The target is a bacterial serine acetyltransferase, possibly just one domain of it: MNAITLYRIGRRSRQLGIPFVPRIVDKLVVVLCRCVVPSRCEIGIGTELGYGGIAVVLHERVRVGKNVMIGPCVTLGGRSGIVGVPVIGDDVFIGTGAKVLGDVRIGNRAVIGANAVVLQSVPDDAVVAGVPAKIIRLQVRDPEKRPVEMLSVMQAE

The starting design is a 65-residue minibinder: DEESEEELFEEFIKELEEIAKKRKNQKNSEEVAAMQFDFLKRLLPGMGITDDEVRDALIAAMKAI

In silico complex, binder last:
Amino acid sequence: MNAITLYRIGRRSRQLGIPFVPRIVDKLVVVLCRCVVPSRCEIGIGTELGYGGIAVVLHERVRVGKNVMIGPCVTLGGRSGIVGVPVIGDDVFIGTGAKVLGDVRIGNRAVIGANAVVLQSVPDDAVVAGVPAKIIRLQVRDPEKRPVEMLSVMQAE
Amino acid sequence: DEESEEELFEEFIKELEEIAKKRKNQKNSEEVAAMQFDFLKRLLPGMGITDDEVRDALIAAMKAI
């Protein structure tokens, strides 16, 4: 059983109002899976954590859409002095080690390059990379292909 | 196995739903607490924690929370 599966168990227990299990499962995710994926955050169906989510850190108020691929070492967190936290759309690919910080929205089907530092909202279909991240292209891609299927394409050259 | 992991997940979800039903209808919170600990004891082997001593130590630590 991996981190995303354990998260979904904890999330369901929280939705059901069970008072003890959600807190303990959140701690089990940290201790056993080596990531911070709290049951308070929202993660849509079909979303996966690459390599079991190792070193992924999600703020508890983060919202992640459907069919997203979150690479290892990704941070979706706040910024000092900013109340809001990231909102991730559907069908997004977030490359290994990317940091998405603050009150930003990541548009549907966006691609966030490995180790990018995203400090501004990203429109639908944009590919961003770098520190700070900037749009490097608008991508037209096969609507039938999910982000997990895009992983090998993005890493292959 | 993918098949056994999906079955295990569905079993855990069903158990959570039973705990929620019991809590809604329950007058005795001690029974609901025991059900939650029993759930957590079953969850650890599903995570690959099969050593009895390690499991018991983790449960004891969780009770201290």

The site lies at the target's N-terminal end. Two target helices present a largely hydrophobic surface made of Leu6, Ile9, Leu16, Val21, Ile24, Leu28, Val31 and Leu32, and the loop between them adds Ile18, Pro19 and Phe20. The target's Met1, Asn2, Thr5, Arg8, Arg12, Ser13 and Lys27 also belong to the site, which the binder meets with three helices.

All the effects described here are computed from the interfaces of predicted structures, and none is measured. Each trial is built on, and compared with, the best design so far, called the template.

Trial 1 is I19F, in binder helix 1, where Ile19 rests against target Ile18. Incorporating I19F is predicted to reduce affinity sharply. The binder can no longer be placed on the target with confidence, so there are no new contacts to read. A rigid aromatic ring may be too bulky for this spot.

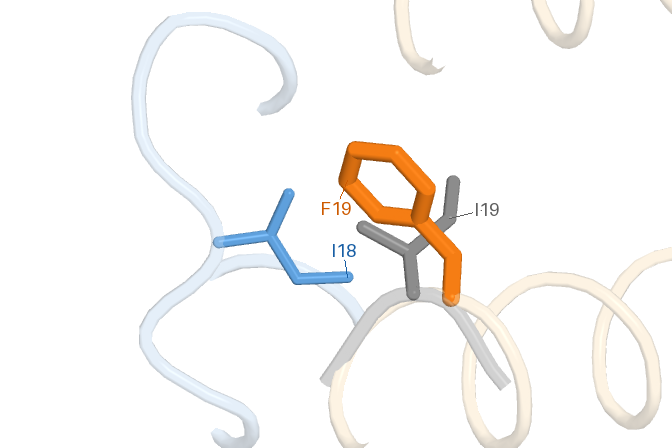
I19F beside target Ile18, with the old side chain in gray, the new one in orange and the target in blue. Here and below, any dashes link polar atoms that lie close in one sampled model; a bond that most other predictions lack is treated as absent in the text.

Trial 2 is G46A, in helix 2, where the backbone of Gly46 hydrogen-bonds to that of target Met1. Introduce G46A and what you get is an improvement in predicted binding, so Ala46 enters the template. The alanine only grazes Met1 in this model, and the contacts do not explain the gain. Alanine favors a helix more than glycine does, so it may steady the end of helix 2.

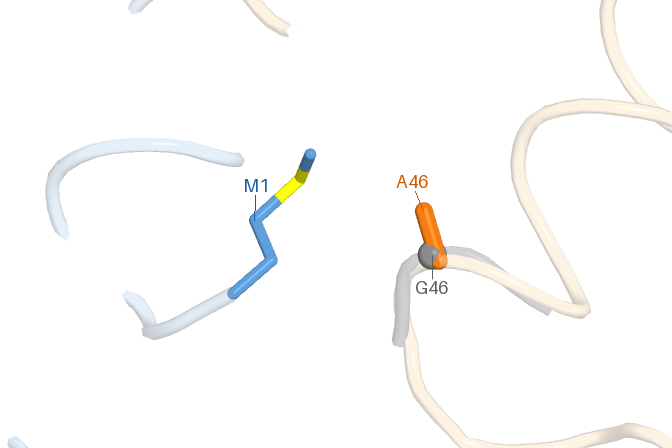
G46A shown with target Met1.

Trial 3 makes the substitution L44V at a helix 2 leucine that leans on target Leu28. The binder bearing L44V is predicted to stick to the target better than the template, and replaces it. Val44 still meets Leu28, while binder Leu58 now reaches target Leu28 and Leu32, and binder Met62 gains a backbone hydrogen bond to target Lys27. The shorter side chain plausibly lets helix 3 settle closer.

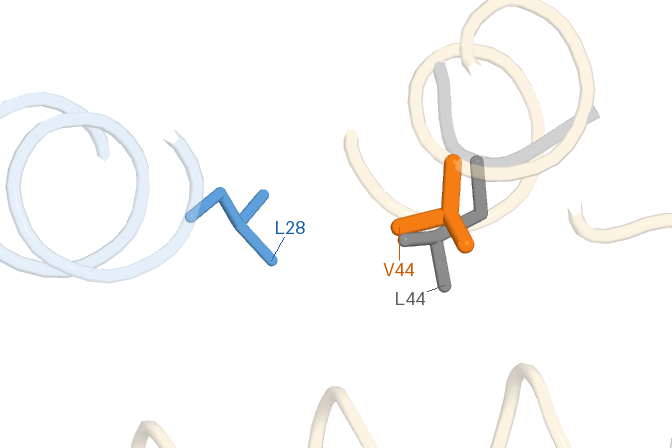
L44V shown with target Leu28.

Trial 4 is R23H. Arg23, in helix 1, lies against target Pro19 and hydrogen-bonds to the backbone of target Gly17. Bottom line on R23H: improved predicted binding, and the substitution is carried forward. His23 keeps the proline contact and gives up the hydrogen bond. A compact ring may suit the proline better than a long, flexible, charged chain does.

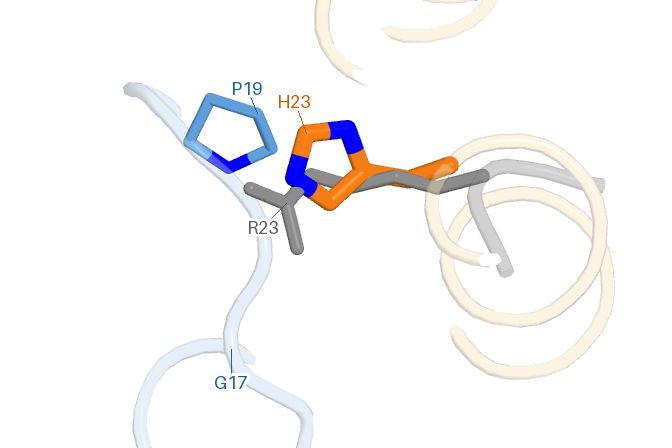
R23H shown with target Gly17 and Pro19.

Trial 5 is L8Y, at a helix 1 leucine that just brushes target Met1. Incorporating L8Y is expected to reduce affinity, so Leu8 stays. Tyr8 finds no lasting contact with the target, which suggests that the larger, more polar side chain has nothing to pair with here.

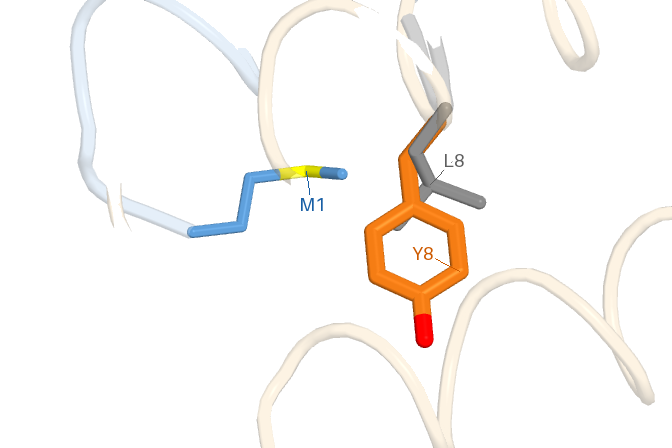
L8Y shown with target Met1.

Trial 6 is M47K. Met47, in helix 2, nestles among target Met1, Leu6 and Leu32. Introduce M47K and the result is a decline in computed binding, leaving the template unchanged. Lys47 makes no stable contact. Some packing is gained elsewhere, but binder Phe37 leaves target Phe20, binder Leu58 leaves target Leu32, and binder Met62 loses its bond to target Lys27. The likely cause is that a charged group is costly to bury among hydrophobic residues.

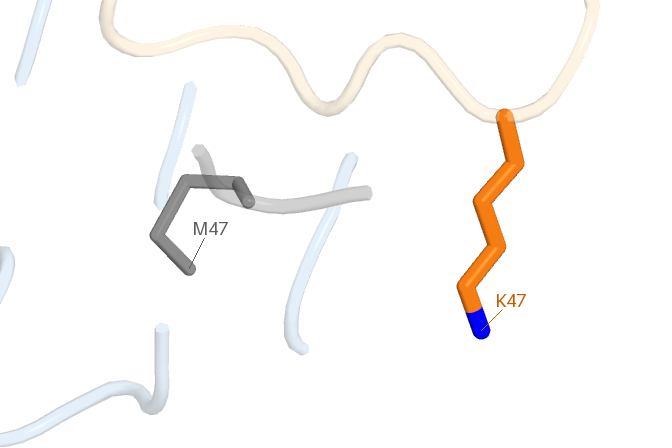
M47K, with the old binder laid onto the new pose and no target residue near enough to draw.

Trial 7 combines E11M and I13T in helix 1. Glu11 has no regular partner on the target, and Ile13 sits against target Arg12. The binder bearing both is predicted to hold the target better than the template, and both are kept. Met11 is no more engaged than the glutamate, and Thr13 only skims Arg12. Binder Glu5, however, gains contact with target Met1 and hydrogen bonds to target Asn2, while binder Phe9 leaves target Thr5. Helix 1 may shift a little, though neither substitution can be credited alone.

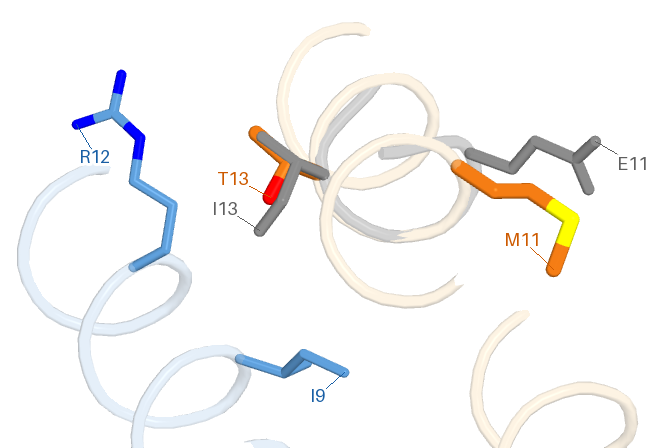
E11M and I13T shown with target Ile9 and Arg12.

Trial 8 is A57I, at a helix 3 alanine with no consistent target contact. Bottom line on A57I: much poorer predicted binding, and Ala57 remains. Ile57 does not engage the target either, and binder Glu5 loses a hydrogen bond to target Asn2. That hardly accounts for so large a drop; the branched side chain may crowd the binder's own fold.

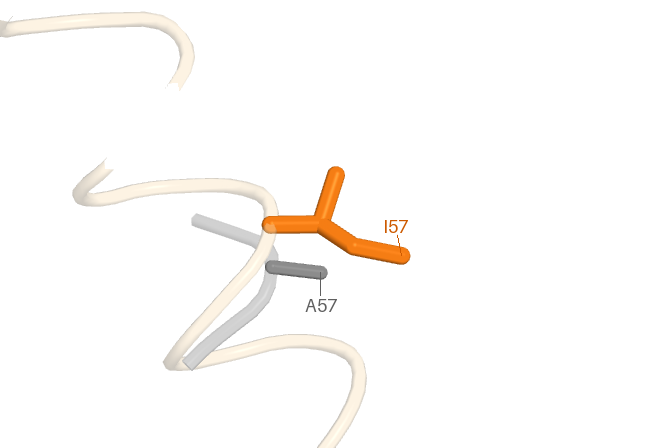
A57I, with no target residue near enough to draw.

Trial 9 is A61I, one turn along helix 3, at another alanine without a firm partner on the target. Incorporating A61I is predicted to leave affinity about the same, and the template keeps Ala61. Ile61 forms no lasting contact, so this position seems to accept extra bulk without profiting from it.

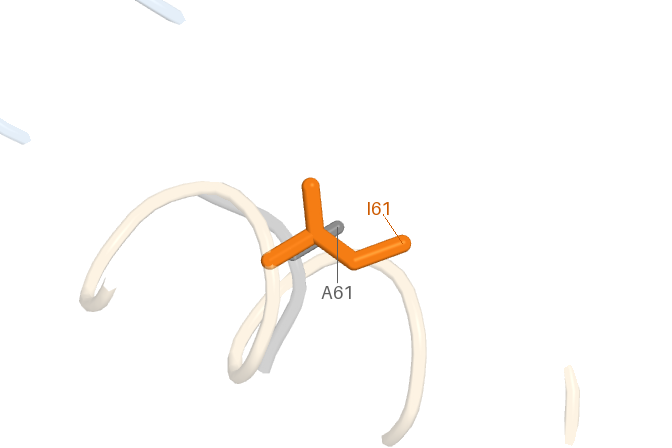
A61I, with no target residue within drawing distance.

Trial 10 is L43I. Leu43, in helix 2, touches target Met1, Leu6 and Ile9. Introduce L43I and what you get is a steep decline in predicted binding, so Leu43 stays. Ile43 retains only Leu6 of those partners. Despite new packing around the target loop, binder Val44 loses target Leu28, binder Val32 loses target Pro19, and binder Glu5 loses a bond to target Asn2. The two side chains are isomers, so shape is the probable issue: isoleucine branches closer to the backbone.

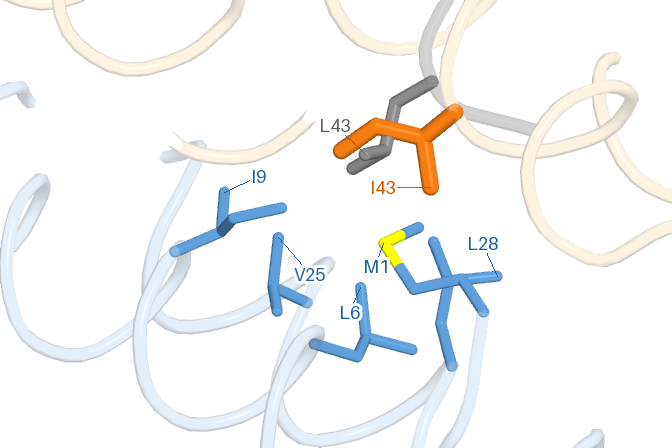
L43I shown with target Met1, Leu6, Ile9, Val25 and Leu28.

Trial 11 is A20F, at a helix 1 alanine that abuts target Leu16. The binder bearing A20F is modelled as sticking less well than the template and is set aside. Phe20 meets the same leucine and adds no partner, while binder Glu5 loses a hydrogen bond to target Asn2. A methyl group appears to be enough to fill this space.

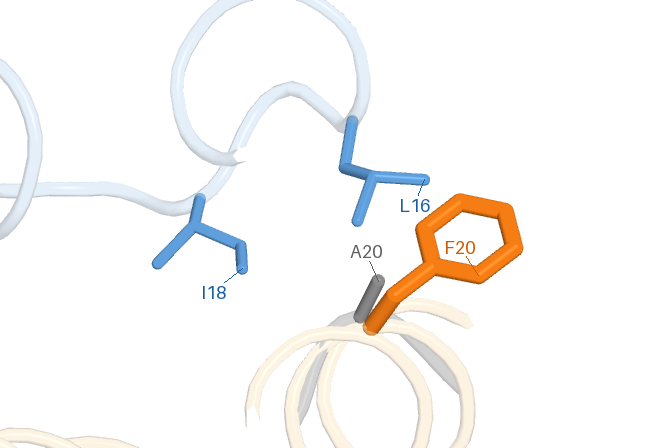
A20F shown with target Leu16 and Ile18.

Trial 12 pairs I19Y with F39L. Ile19 contacts target Ile18, and Phe39, in helix 2, covers target Ile9 and Val21. Bottom line on the pair: far poorer predicted binding, and neither is adopted. No reliable placement of the binder emerges. The result echoes I19F and fits the idea that position 19 lacks room for a ring, but the share due to F39L cannot be separated.

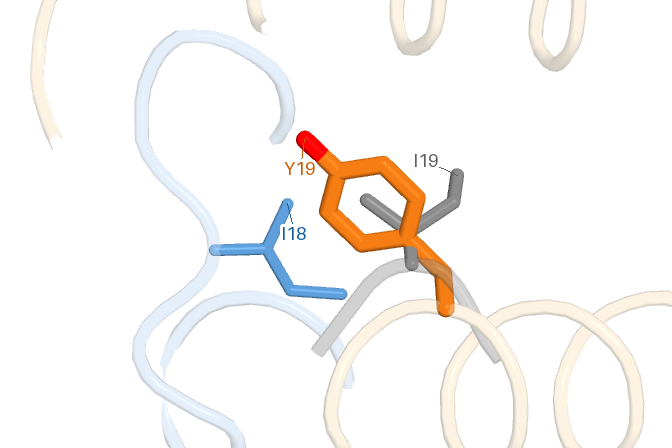
I19Y shown with target Ile18.

Trial 13 is E5D. Glu5, in helix 1, lies against target Met1 and Asn2 and hydrogen-bonds to Asn2, its backbone and target Thr5. Incorporating E5D is predicted to reduce affinity, so Glu5 is retained. Asp5 keeps the hydrogen bonds, and binder Lys63 reaches target Ile24. However, binder Phe37 and Leu43 lose target Phe20 and Ile9 respectively, and binder Ala46 loses the backbone bond it has in the template with target Met1. Making the same bonds with a shorter side chain may pull helix 2 out of position.

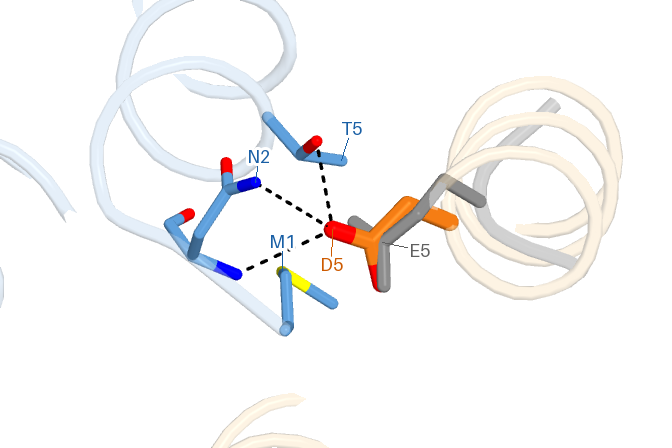
E5D shown with target Met1, Asn2 and Thr5.

Trial 14 is Q36I. Gln36, in helix 2, fits against target Ile18, Pro19, Phe20 and Val21 and hydrogen-bonds to the backbone of the latter two. Introduce Q36I and computed binding falls a long way, so the template stands. Ile36 makes neither bond and loses Phe20, as does binder Phe37, and binder Val32 comes off Pro19. Although the side chains here are greasy, the target's exposed backbone probably needs a polar partner, which isoleucine cannot supply.

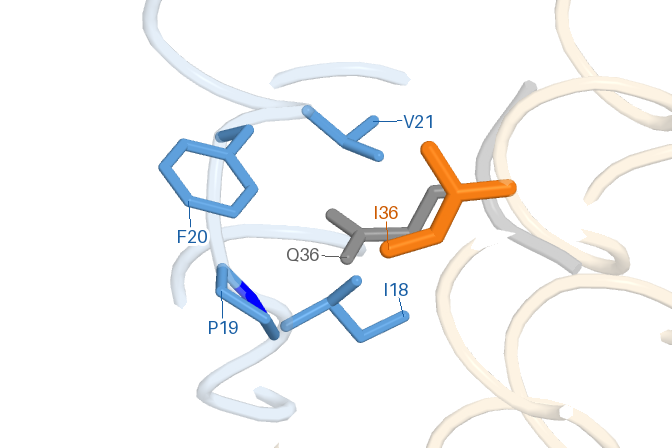
Q36I shown with target Ile18, Pro19, Phe20 and Val21.

Trial 15 is H23M, at the histidine resting on target Pro19. The binder bearing H23M is expected to stick worse than the template, and His23 stays. Met23 touches both Pro19 and target Ile18, but binder Leu43 loses target Ile9, binder Val44 loses target Leu28, and binder Glu5 loses a bond to target Asn2. As with arginine, a long flexible chain seems to seat the binder less well than the compact ring.

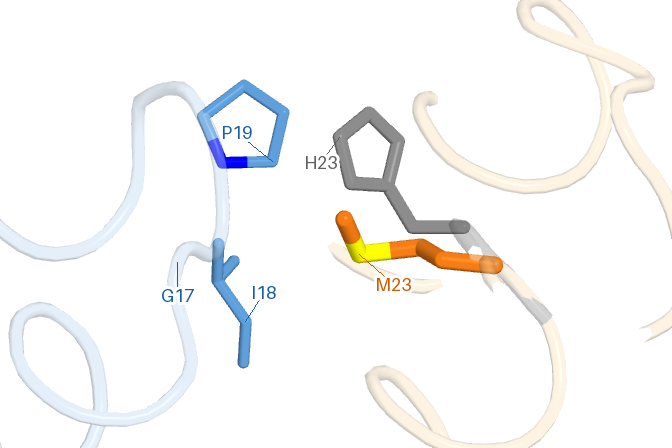
H23M shown with target Gly17, Ile18 and Pro19.

Trial 16 is M62Q. Met62, in helix 3, lies among target Ile24, Lys27, Leu28 and Val31, with a backbone hydrogen bond to Lys27. Bottom line on M62Q: much poorer modelled binding, and the methionine remains. Gln62 has no stable hold on the target, and the distant binder Glu5 loses its contact with target Met1 and its bonds to target Asn2. Glutamine is about as long as methionine, so its polar amide is the likely mismatch with this hydrophobic patch.

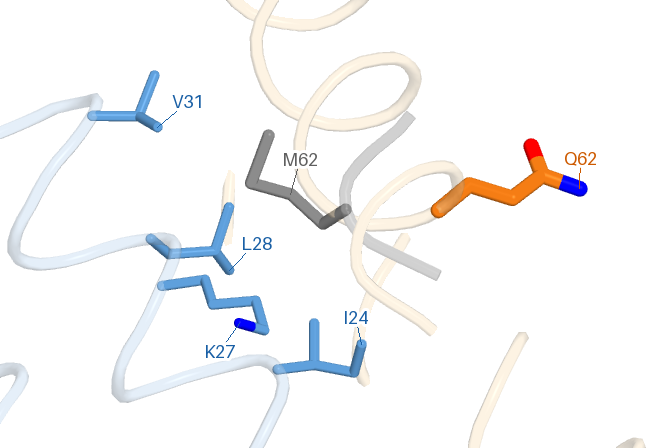
M62Q shown with target Ile24, Lys27, Leu28 and Val31.

Trial 17 joins E5N and L43I. Glu5 touches target Met1 and hydrogen-bonds to target Asn2 and Thr5, while Leu43 contacts target Met1, Leu6 and Ile9. Incorporating both is predicted to reduce affinity greatly, and neither is kept. Asn5 scarcely reaches Thr5, Ile43 loses Met1, and binder Val44 loses target Leu28, though binder Leu40 picks up target Phe20. L43I causes a large drop by itself, so the cost of E5N is uncertain, even if the missing hydrogen bonds suggest one.

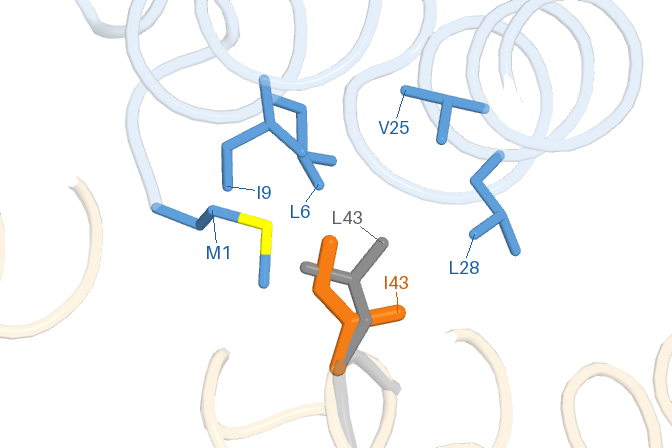
L43I from trial 17, shown with target Met1, Leu6, Ile9, Val25 and Leu28.

The best design overall is the template from trial 7, carrying E11M, I13T, R23H, L44V and G46A. Its interface is modelled with confidence, and it is predicted to bind far better than the starting design.

Its sequence is: DEESEEELFEMFTKELEEIAKKHKNQKNSEEVAAMQFDFLKRLVPAMGITDDEVRDALIAAMKAI

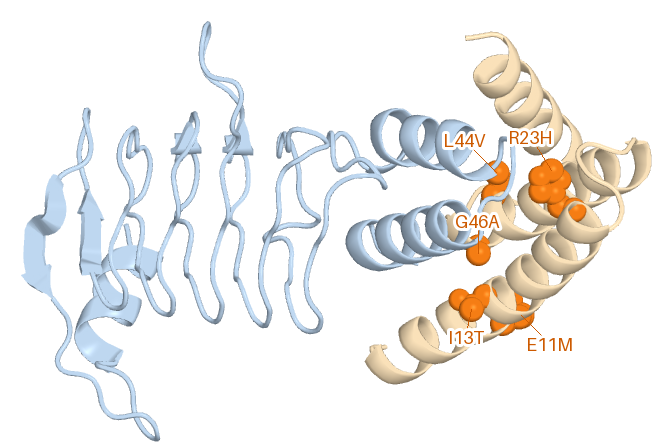
The whole final complex, with the target in pale blue, the binder in pale orange and the side chains that differ from the start as orange spheres.

Against this target, the predictions favor a closely fitted hydrophobic face with a few well-placed polar groups. Binder Leu43 and Met47 cover the patch around target Met1 and Leu6, while binder Val44, Leu58 and Met62 cover the one around target Leu28. Position 43 prefers leucine to isoleucine, position 44 prefers the smaller valine to leucine, and positions 47 and 62 prefer methionine to the charged or polar replacements tried. Binder Phe9, Phe12 and Phe39 surround target Ile9, and binder Glu17 forms a salt bridge with target Arg12, but no trial tests these alone.

For the polar contacts, the predictions favor glutamine at binder position 36, bonding to the backbone of target Phe20 and Val21, and the full reach of glutamate at position 5, bonding to target Asn2 and Thr5. They also favor histidine at position 23, against target Pro19, and alanine over glycine at position 46. They argue against aromatic rings at binder positions 8, 19 and 20, branched bulk at position 57, charge or polarity in the hydrophobic patches, and a purely hydrophobic residue where the target's backbone offers hydrogen bonds to Gln36.